The binder covers a largely hydrophobic surface on a phasin protein from Tepidamorphaceae, formed by two helical stretches and the short loop between them. Leucine, methionine and aromatic side chains dominate this surface, with polar and charged residues set among them. All structures and effects described here come from computation and interface scoring, not from experiment.

Target sequence: MAKSASRSATAAEANVLQINQEALETVLELQMSFLETASRFAQEFTAFAAHRVEANAEDFARLTDVKSPPELLQLQLEHMRTMFEDYMREANKLMAMTSSLVRESGEAVRASCLPAEAHRKPH

Starting binder, a three-helix protein of 64 residues: PSLEEEMLDLFVEAKAPITRTPEYPAAMRRVGIDPDDPAVIAAQRRLAIRVFREEMRKVKRRAQ

Here is the predicted structure of the unmutated complex.
């Protein structure tokens, strides 16, 4: 009886320590996931900015060849349509990246809770 | 303001790195259009709004 009670108390202490370790690991994983996500968004904004700079430079080069008001209007229309399409595509991509972040964060939290719950004694 | 109205304002604000470069006013003058004329400035703003609405109608049709 005394040895059984002593072993139960030691097991309970080990479970609390493991829960604390898993909580710390969860926090560190969430921090790393946040930094990775921030890096992905920064890379995306950089790539989008580079794409827009290149597209604008192409349209700037076309400006030197404009010889009439209709040609200028056509260039301006094409520039605005391309810009709209690019910005819409970017918005959709950012929304998809945000949705993935929410899913990944929820999965990480649930995974951390499952091992902690499995080690908890039923009382 | 609705999400669509906010997107319109951003599109009009972002409308044209091309129109903000010195090359664009120079091209306008070359073809006989005064870039500083308030009527021209207003016409360009109306054009940006029209383009946005046309493109947004296409997006809404694809979502149907």
């Amino acid at each position: 009886m005394a040895k059984s009670a002593s072993r139960s108390a030691t097991a309970a202490e080990a479970n609390v320590l493991q829960i604390n370790q898993e909580a710390l690991e969860t926090v560190l994983e969430l921090q790393m996931s946040f930094l990775e996500t921030a890096s992905r968004f920064a890379q995306e904004f950089t790539a989008f900015a580079a794409h827009r700079v290149e597209a604008n430079a192409e349209d700037f080069a076309r400006l030197t060849d404009v010889k009439s008001p209709p040609e200028l209007l056509q260039l301006q229309l094409e520039h605005m349509r391309t810009m709209f399409e690019d910005y819409m595509r970017e918005a959709n991509k950012l929304m998809a990246m945000t949705s993935s972040l929410v899913r990944e964060s929820g999965e990480a939290v649930r995974a951390s809770c499952l091992p902690a719950e499995a080690h908890r004694k039923p009382h | 303001p609705s999400l669509e109205e906010e997107m319109l304002d951003l599109f009009v604000e972002a409308k044209a790195p091309i129109t903000r470069t010195p090359e664009y006013p120079a091209a306008m003058r070359r073809v006989g259009i005064d870039p500083d004329d308030p009527a021209v400035i207003a016409a360009q703003r109306r054009l940006a709004i029209r383009v946005f609405r046309e493109e947004m109608r296409k997006v809404k049709r694809r979502a149907q």

Binder helix 1 rests F11 against target M80, M83 and F84, and I18 against the region around target F60. Helix 2 covers the target's loop, while helix 3 runs along target L73 to F84. Each variant is compared with the baseline, the best design so far.

## Variant 1: A14K and L47K

The mutations A14K and L47K are predicted to weaken binding. Binder L47 lies against target L73, Q76, L77 and M80, whereas K47 keeps only L73, and K14 finds no stable partner. A charge probably suits this nonpolar patch poorly, though either lysine could contribute.

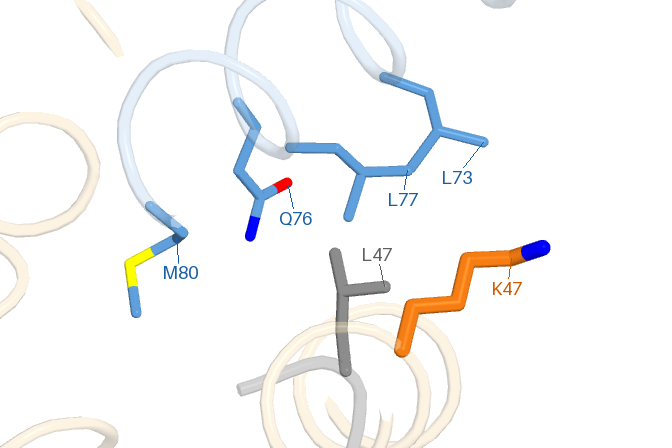
L47K beside target L73, Q76, L77 and M80, with the old side chain in gray, the new one in orange and target residues in blue. Dashes in these pictures mark polar contacts in a single prediction; only those that persist from model to model count as bonds in the text.

## Variant 2: V51A and F52M

Combining V51A with F52M gives a large predicted loss. In the baseline, binder V51 covers target M80 and binder F52 meets target F84. The variant cannot be placed reliably on the target, perhaps because helix 3 gives up both nonpolar bulk and an aromatic ring.

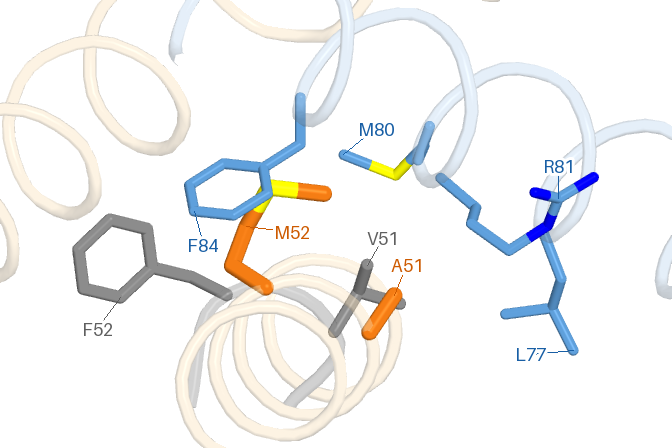
F52M and V51A with target L77, M80, R81 and F84.

## Variant 3: L47Q and E55D

L47Q with E55D is predicted to be severely damaging, and no dependable binding arrangement emerges. Glutamine makes a hydrophobic position polar, while aspartate shortens the side chain that forms a salt bridge with target R81 and leans on F84. Their effects cannot be separated.

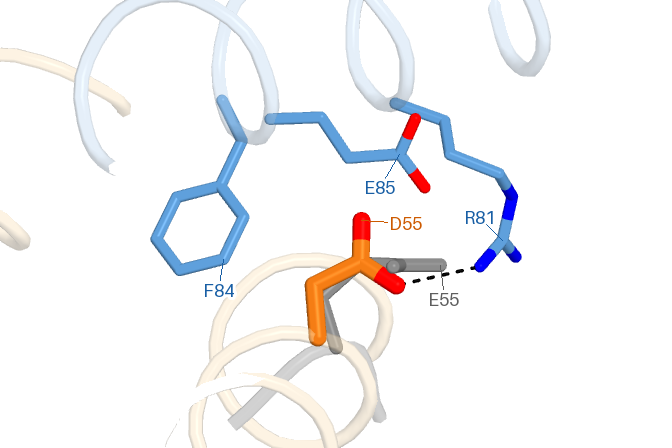
E55D near target R81, F84 and E85.

## Variant 4: T21S and F52L

Predicted binding is greatly reduced by T21S and F52L. Binder S21 still touches target F60, and L52 still touches target F84. However, binder E55 loses its salt bridge to target R81 and binder V59 leaves F84, suggesting that helix 3 is less well seated.

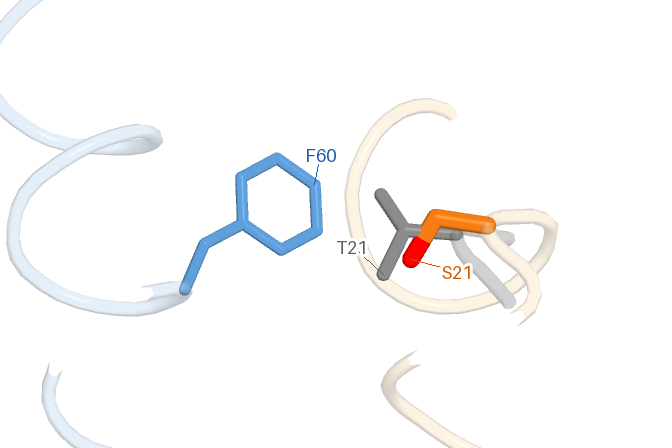
T21S next to target F60.

## Variant 5: R30E and F52I

The variant carrying R30E and F52I is far inferior by the score, and its position on the target is uncertain. Binder R30 donates hydrogen bonds to the backbone of target L63 and V66, which glutamate's side chain cannot do. Isoleucine also removes the ring facing target F84.

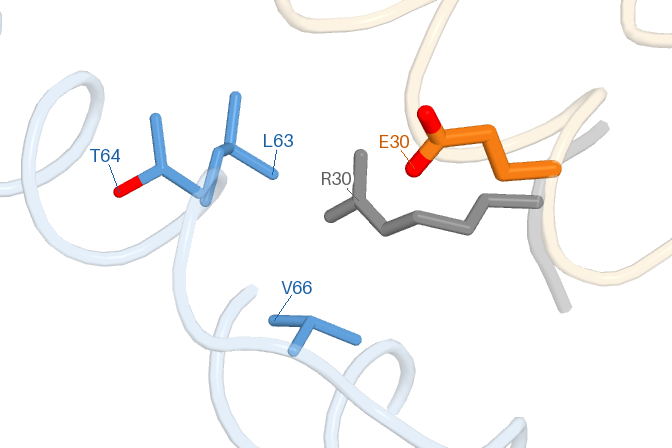
R30E with target L63, T64 and V66, the variant overlaid on the earlier design's pose.

## Variant 6: F11S and A48V

A predicted loss follows F11S and A48V. Binder F11 spans target M80, M83 and F84, but the small, polar serine makes no lasting contact. Binder V48 now reaches M80 as binder L47 loses it, an exchange that apparently cannot replace the ring.

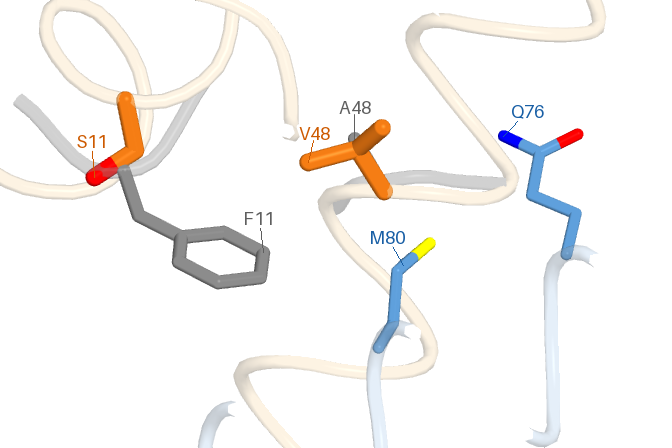
F11S and A48V with target Q76 and M80, the old binder overlaid on the new pose.

## Variant 7: K15N and M56W

K15N together with M56W is predicted to be advantageous. Binder N15 settles against target M83, which lysine only grazes. W56 keeps methionine's contact with target F84 and extends to M88, while binder A14 gains target Y87. The broad indole plausibly buries more nonpolar surface, although neither mutation is tested alone. Both enter the baseline.

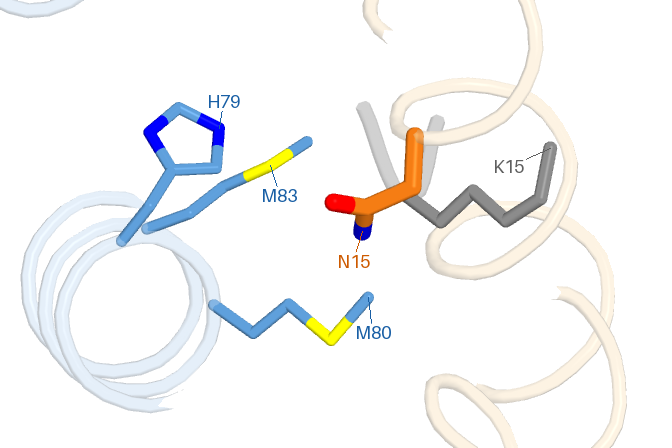
K15N beside target H79, M80 and M83.

## Variant 8: R30N and A48L

With R30N and A48L, predicted binding is essentially unchanged. Binder N30 hydrogen-bonds to the target backbone at V66, replacing arginine's bond to L63, and L48 touches target M80 as alanine does in the baseline. Both roles seem preserved, but neither mutation is kept.

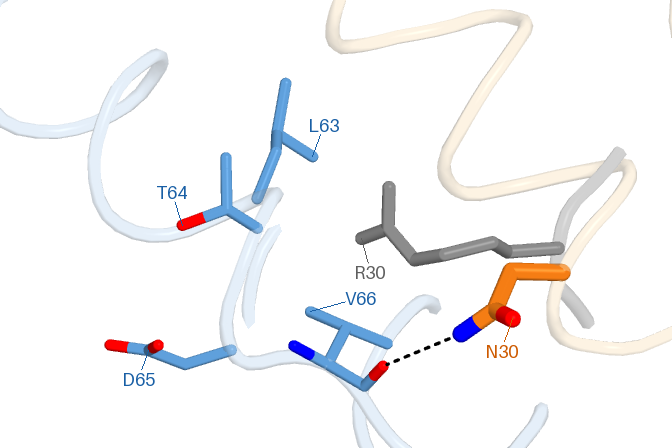
R30N with target L63, T64, D65 and V66.

## Variant 9: F11Y and Y24D

F11Y and Y24D are predicted to weaken binding sharply, leaving no trustworthy model of the complex. Binder Y24 lies against target L63 and L72 and hydrogen-bonds to Q76, a combination that a short aspartate is unlikely to reproduce. F11Y adds a hydroxyl in nonpolar surroundings, which may also be costly.

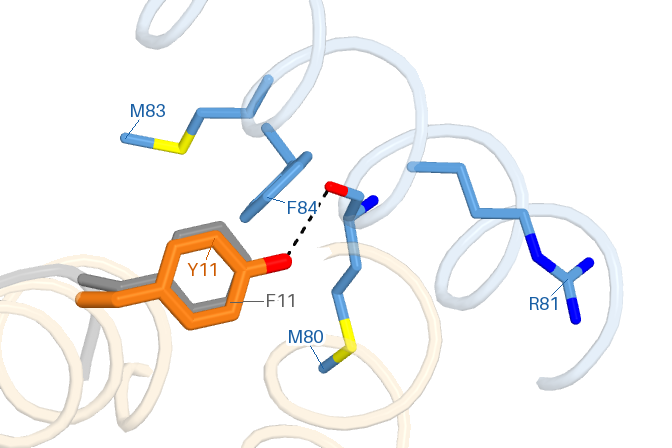
F11Y among target M80, R81, M83 and F84.

## Variant 10: L47M and E55D

Pairing L47M with E55D is predicted to be damaging. Binder M47 keeps leucine's partners and adds target Q76, while D55 retains the salt bridge to target R81 and the contact with F84. The contacts do not readily explain the loss.

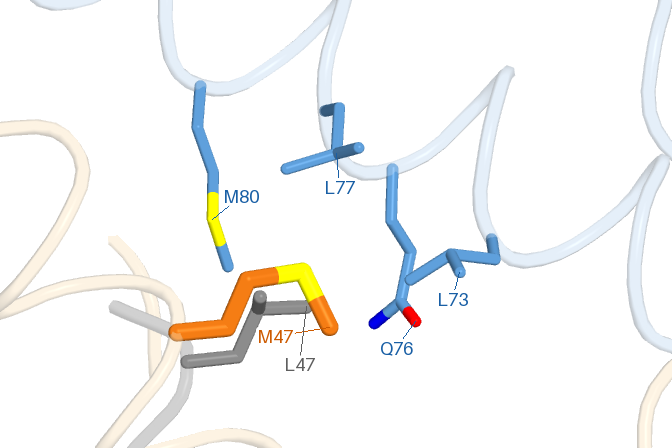
L47M against target L73, Q76, L77 and M80.

## Variant 11: T21V and R30L

T21V and R30L reduce predicted binding. Binder V21 preserves the contact with target F60, but L30 loses arginine's hydrogen bond to the target L63 backbone and its contact with T64. Binder A14 also leaves target Y87. Since asparagine is tolerated, position 30 may need a hydrogen-bond donor more than a charge.

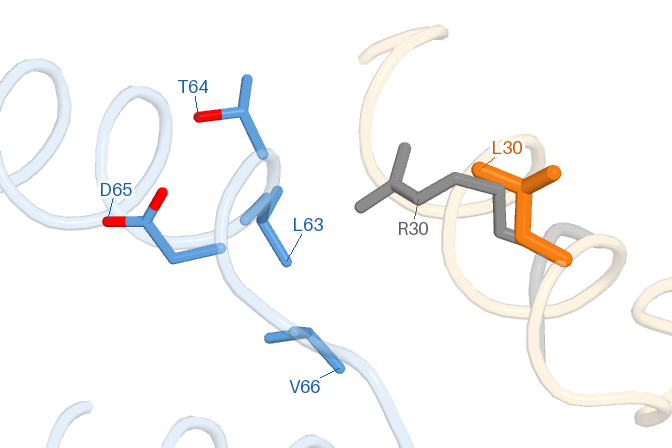
R30L near target L63, T64, D65 and V66.

## Variant 12: N15E and W56M

Introducing N15E and reverting W56M brings a large predicted loss. Binder E15 gains a salt bridge to target R52 and hydrogen bonds to target N56 and Y87. Yet binder M56 only brushes target M88, F11 loses target M80 and M83, and I18 loses target F60. The new polar bonds apparently fail to repay the lost hydrophobic packing.

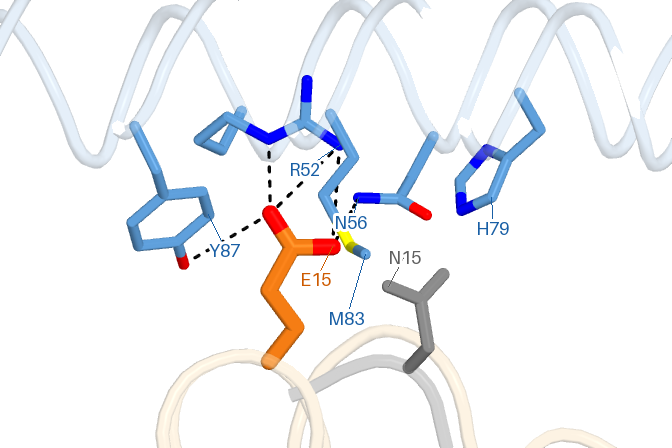
N15E with target R52, N56, H79, M83 and Y87, the old binder overlaid on the new pose.

## Variant 13: A14V and V59A

A14V and V59A are predicted to be tolerated, with no clear change. Despite its size, binder V14 only skims target M83 and Y87, while A59 still reaches target F84. Neither position seems sensitive to this modest change in volume, and the baseline stands.

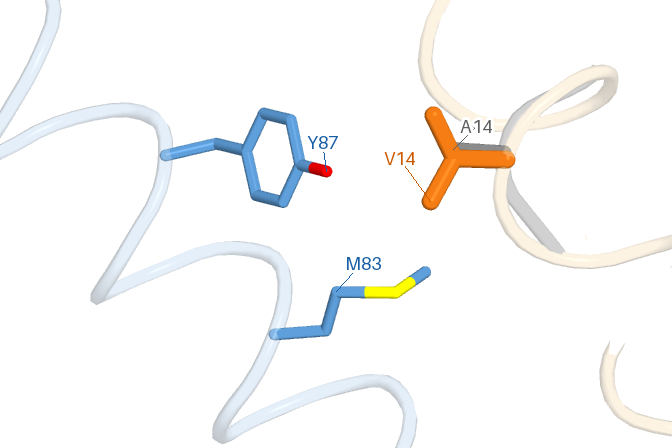
A14V beside target M83 and Y87.

## Variant 14: I18W and M28L

I18W with M28L is predicted to strengthen binding. In the baseline, binder I18 touches target F60 and H79; tryptophan keeps both and adds L63, L75 and Q76, spanning the two target helices. Binder L28 meets target L72 as methionine does. The wider ring is the likelier cause, though it is not isolated, and both mutations are carried forward.

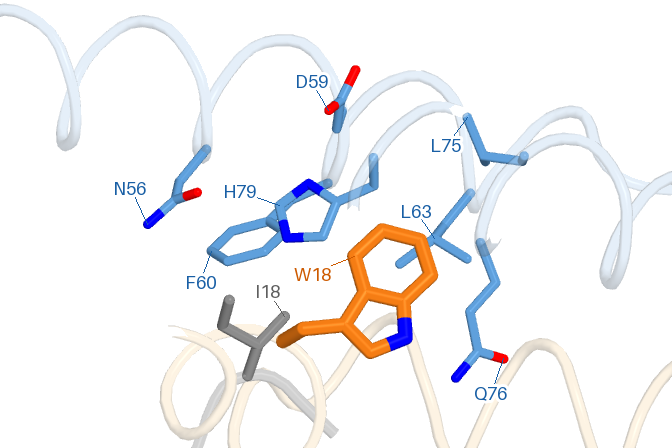
I18W with target N56, D59, F60, L63, L75, Q76 and H79.

## Variant 15: F52R and V59M

F52R and V59M are predicted to be highly damaging, and the binder has no reliable placement. Arginine substitutes a charge for the ring beside target F84, while methionine lengthens a side chain that rests on target F84 and M88. Earlier losses involving binder F52 make arginine the stronger suspect.

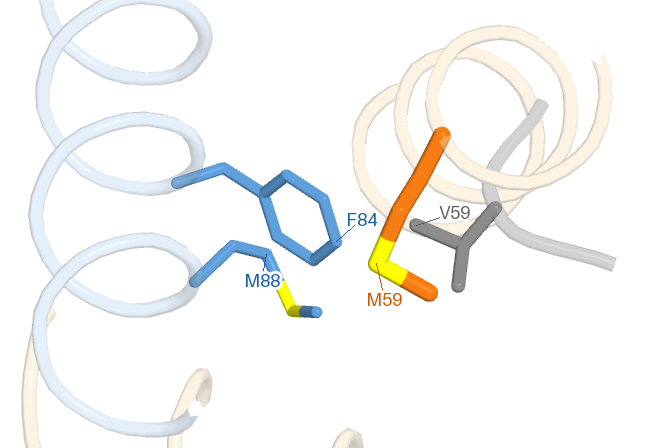
V59M next to target F84 and M88.

## Variant 16: W18Y and F52Y

W18Y and F52Y leave predicted binding about the same. Binder Y18 keeps tryptophan's partners except target L75, and Y52 still lies against target F84. Aromatic character may therefore matter more than the exact ring at these positions. The baseline retains W18 and F52.

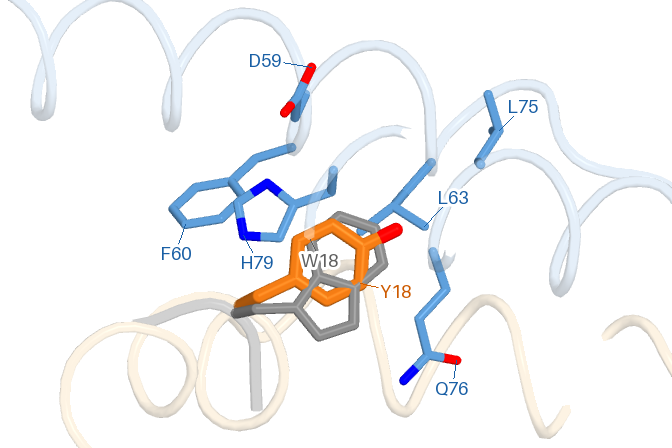
W18Y with target D59, F60, L63, L75, Q76 and H79.

## Variant 17: L10I and V12L

The variant with L10I and V12L is superior by the score and becomes the baseline. Binder I10 touches target Y87 just as leucine does, and position 12 has no persistent target contact in either form. The contacts leave this gain unexplained.

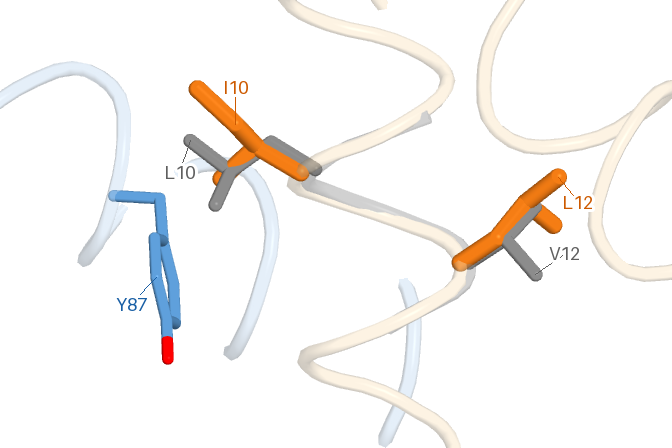
L10I and V12L with target Y87.

## The resulting design

The best design carries L10I, V12L, K15N, I18W, M28L and M56W. Its interface is modelled with confidence, and its predicted binding is greatly improved over the start.

Final sequence: PSLEEEMLDIFLEANAPWTRTPEYPAALRRVGIDPDDPAVIAAQRRLAIRVFREEWRKVKRRAQ

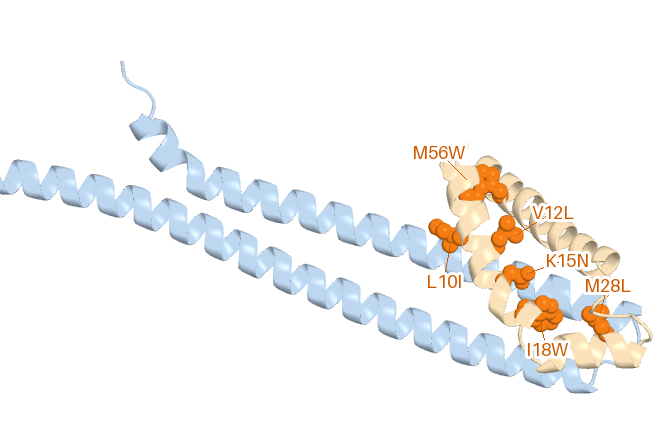
The final complex, with the target in pale blue, the binder in pale orange and side chains that differ from the start as orange spheres.

Because the mutations come in pairs, preferences at single positions are inferences. The predictions chiefly favor aromatic coverage of two target patches. Binder F11, F52 and W56 cover the patch formed by target M80, M83, F84 and M88, with tyrosine tolerated at position 52. Tryptophan or tyrosine at binder position 18 spans target F60, L63, Q76 and H79.

Around these rings, the predictions favor leucine at binder position 47, glutamate at 55 facing target R81, and a hydrogen-bond donor at 30 for the target backbone. They disfavor removing the rings at binder positions 11, 24, 52 or 56, making position 47 polar or charged, and gaining polar bonds at the expense of hydrophobic packing.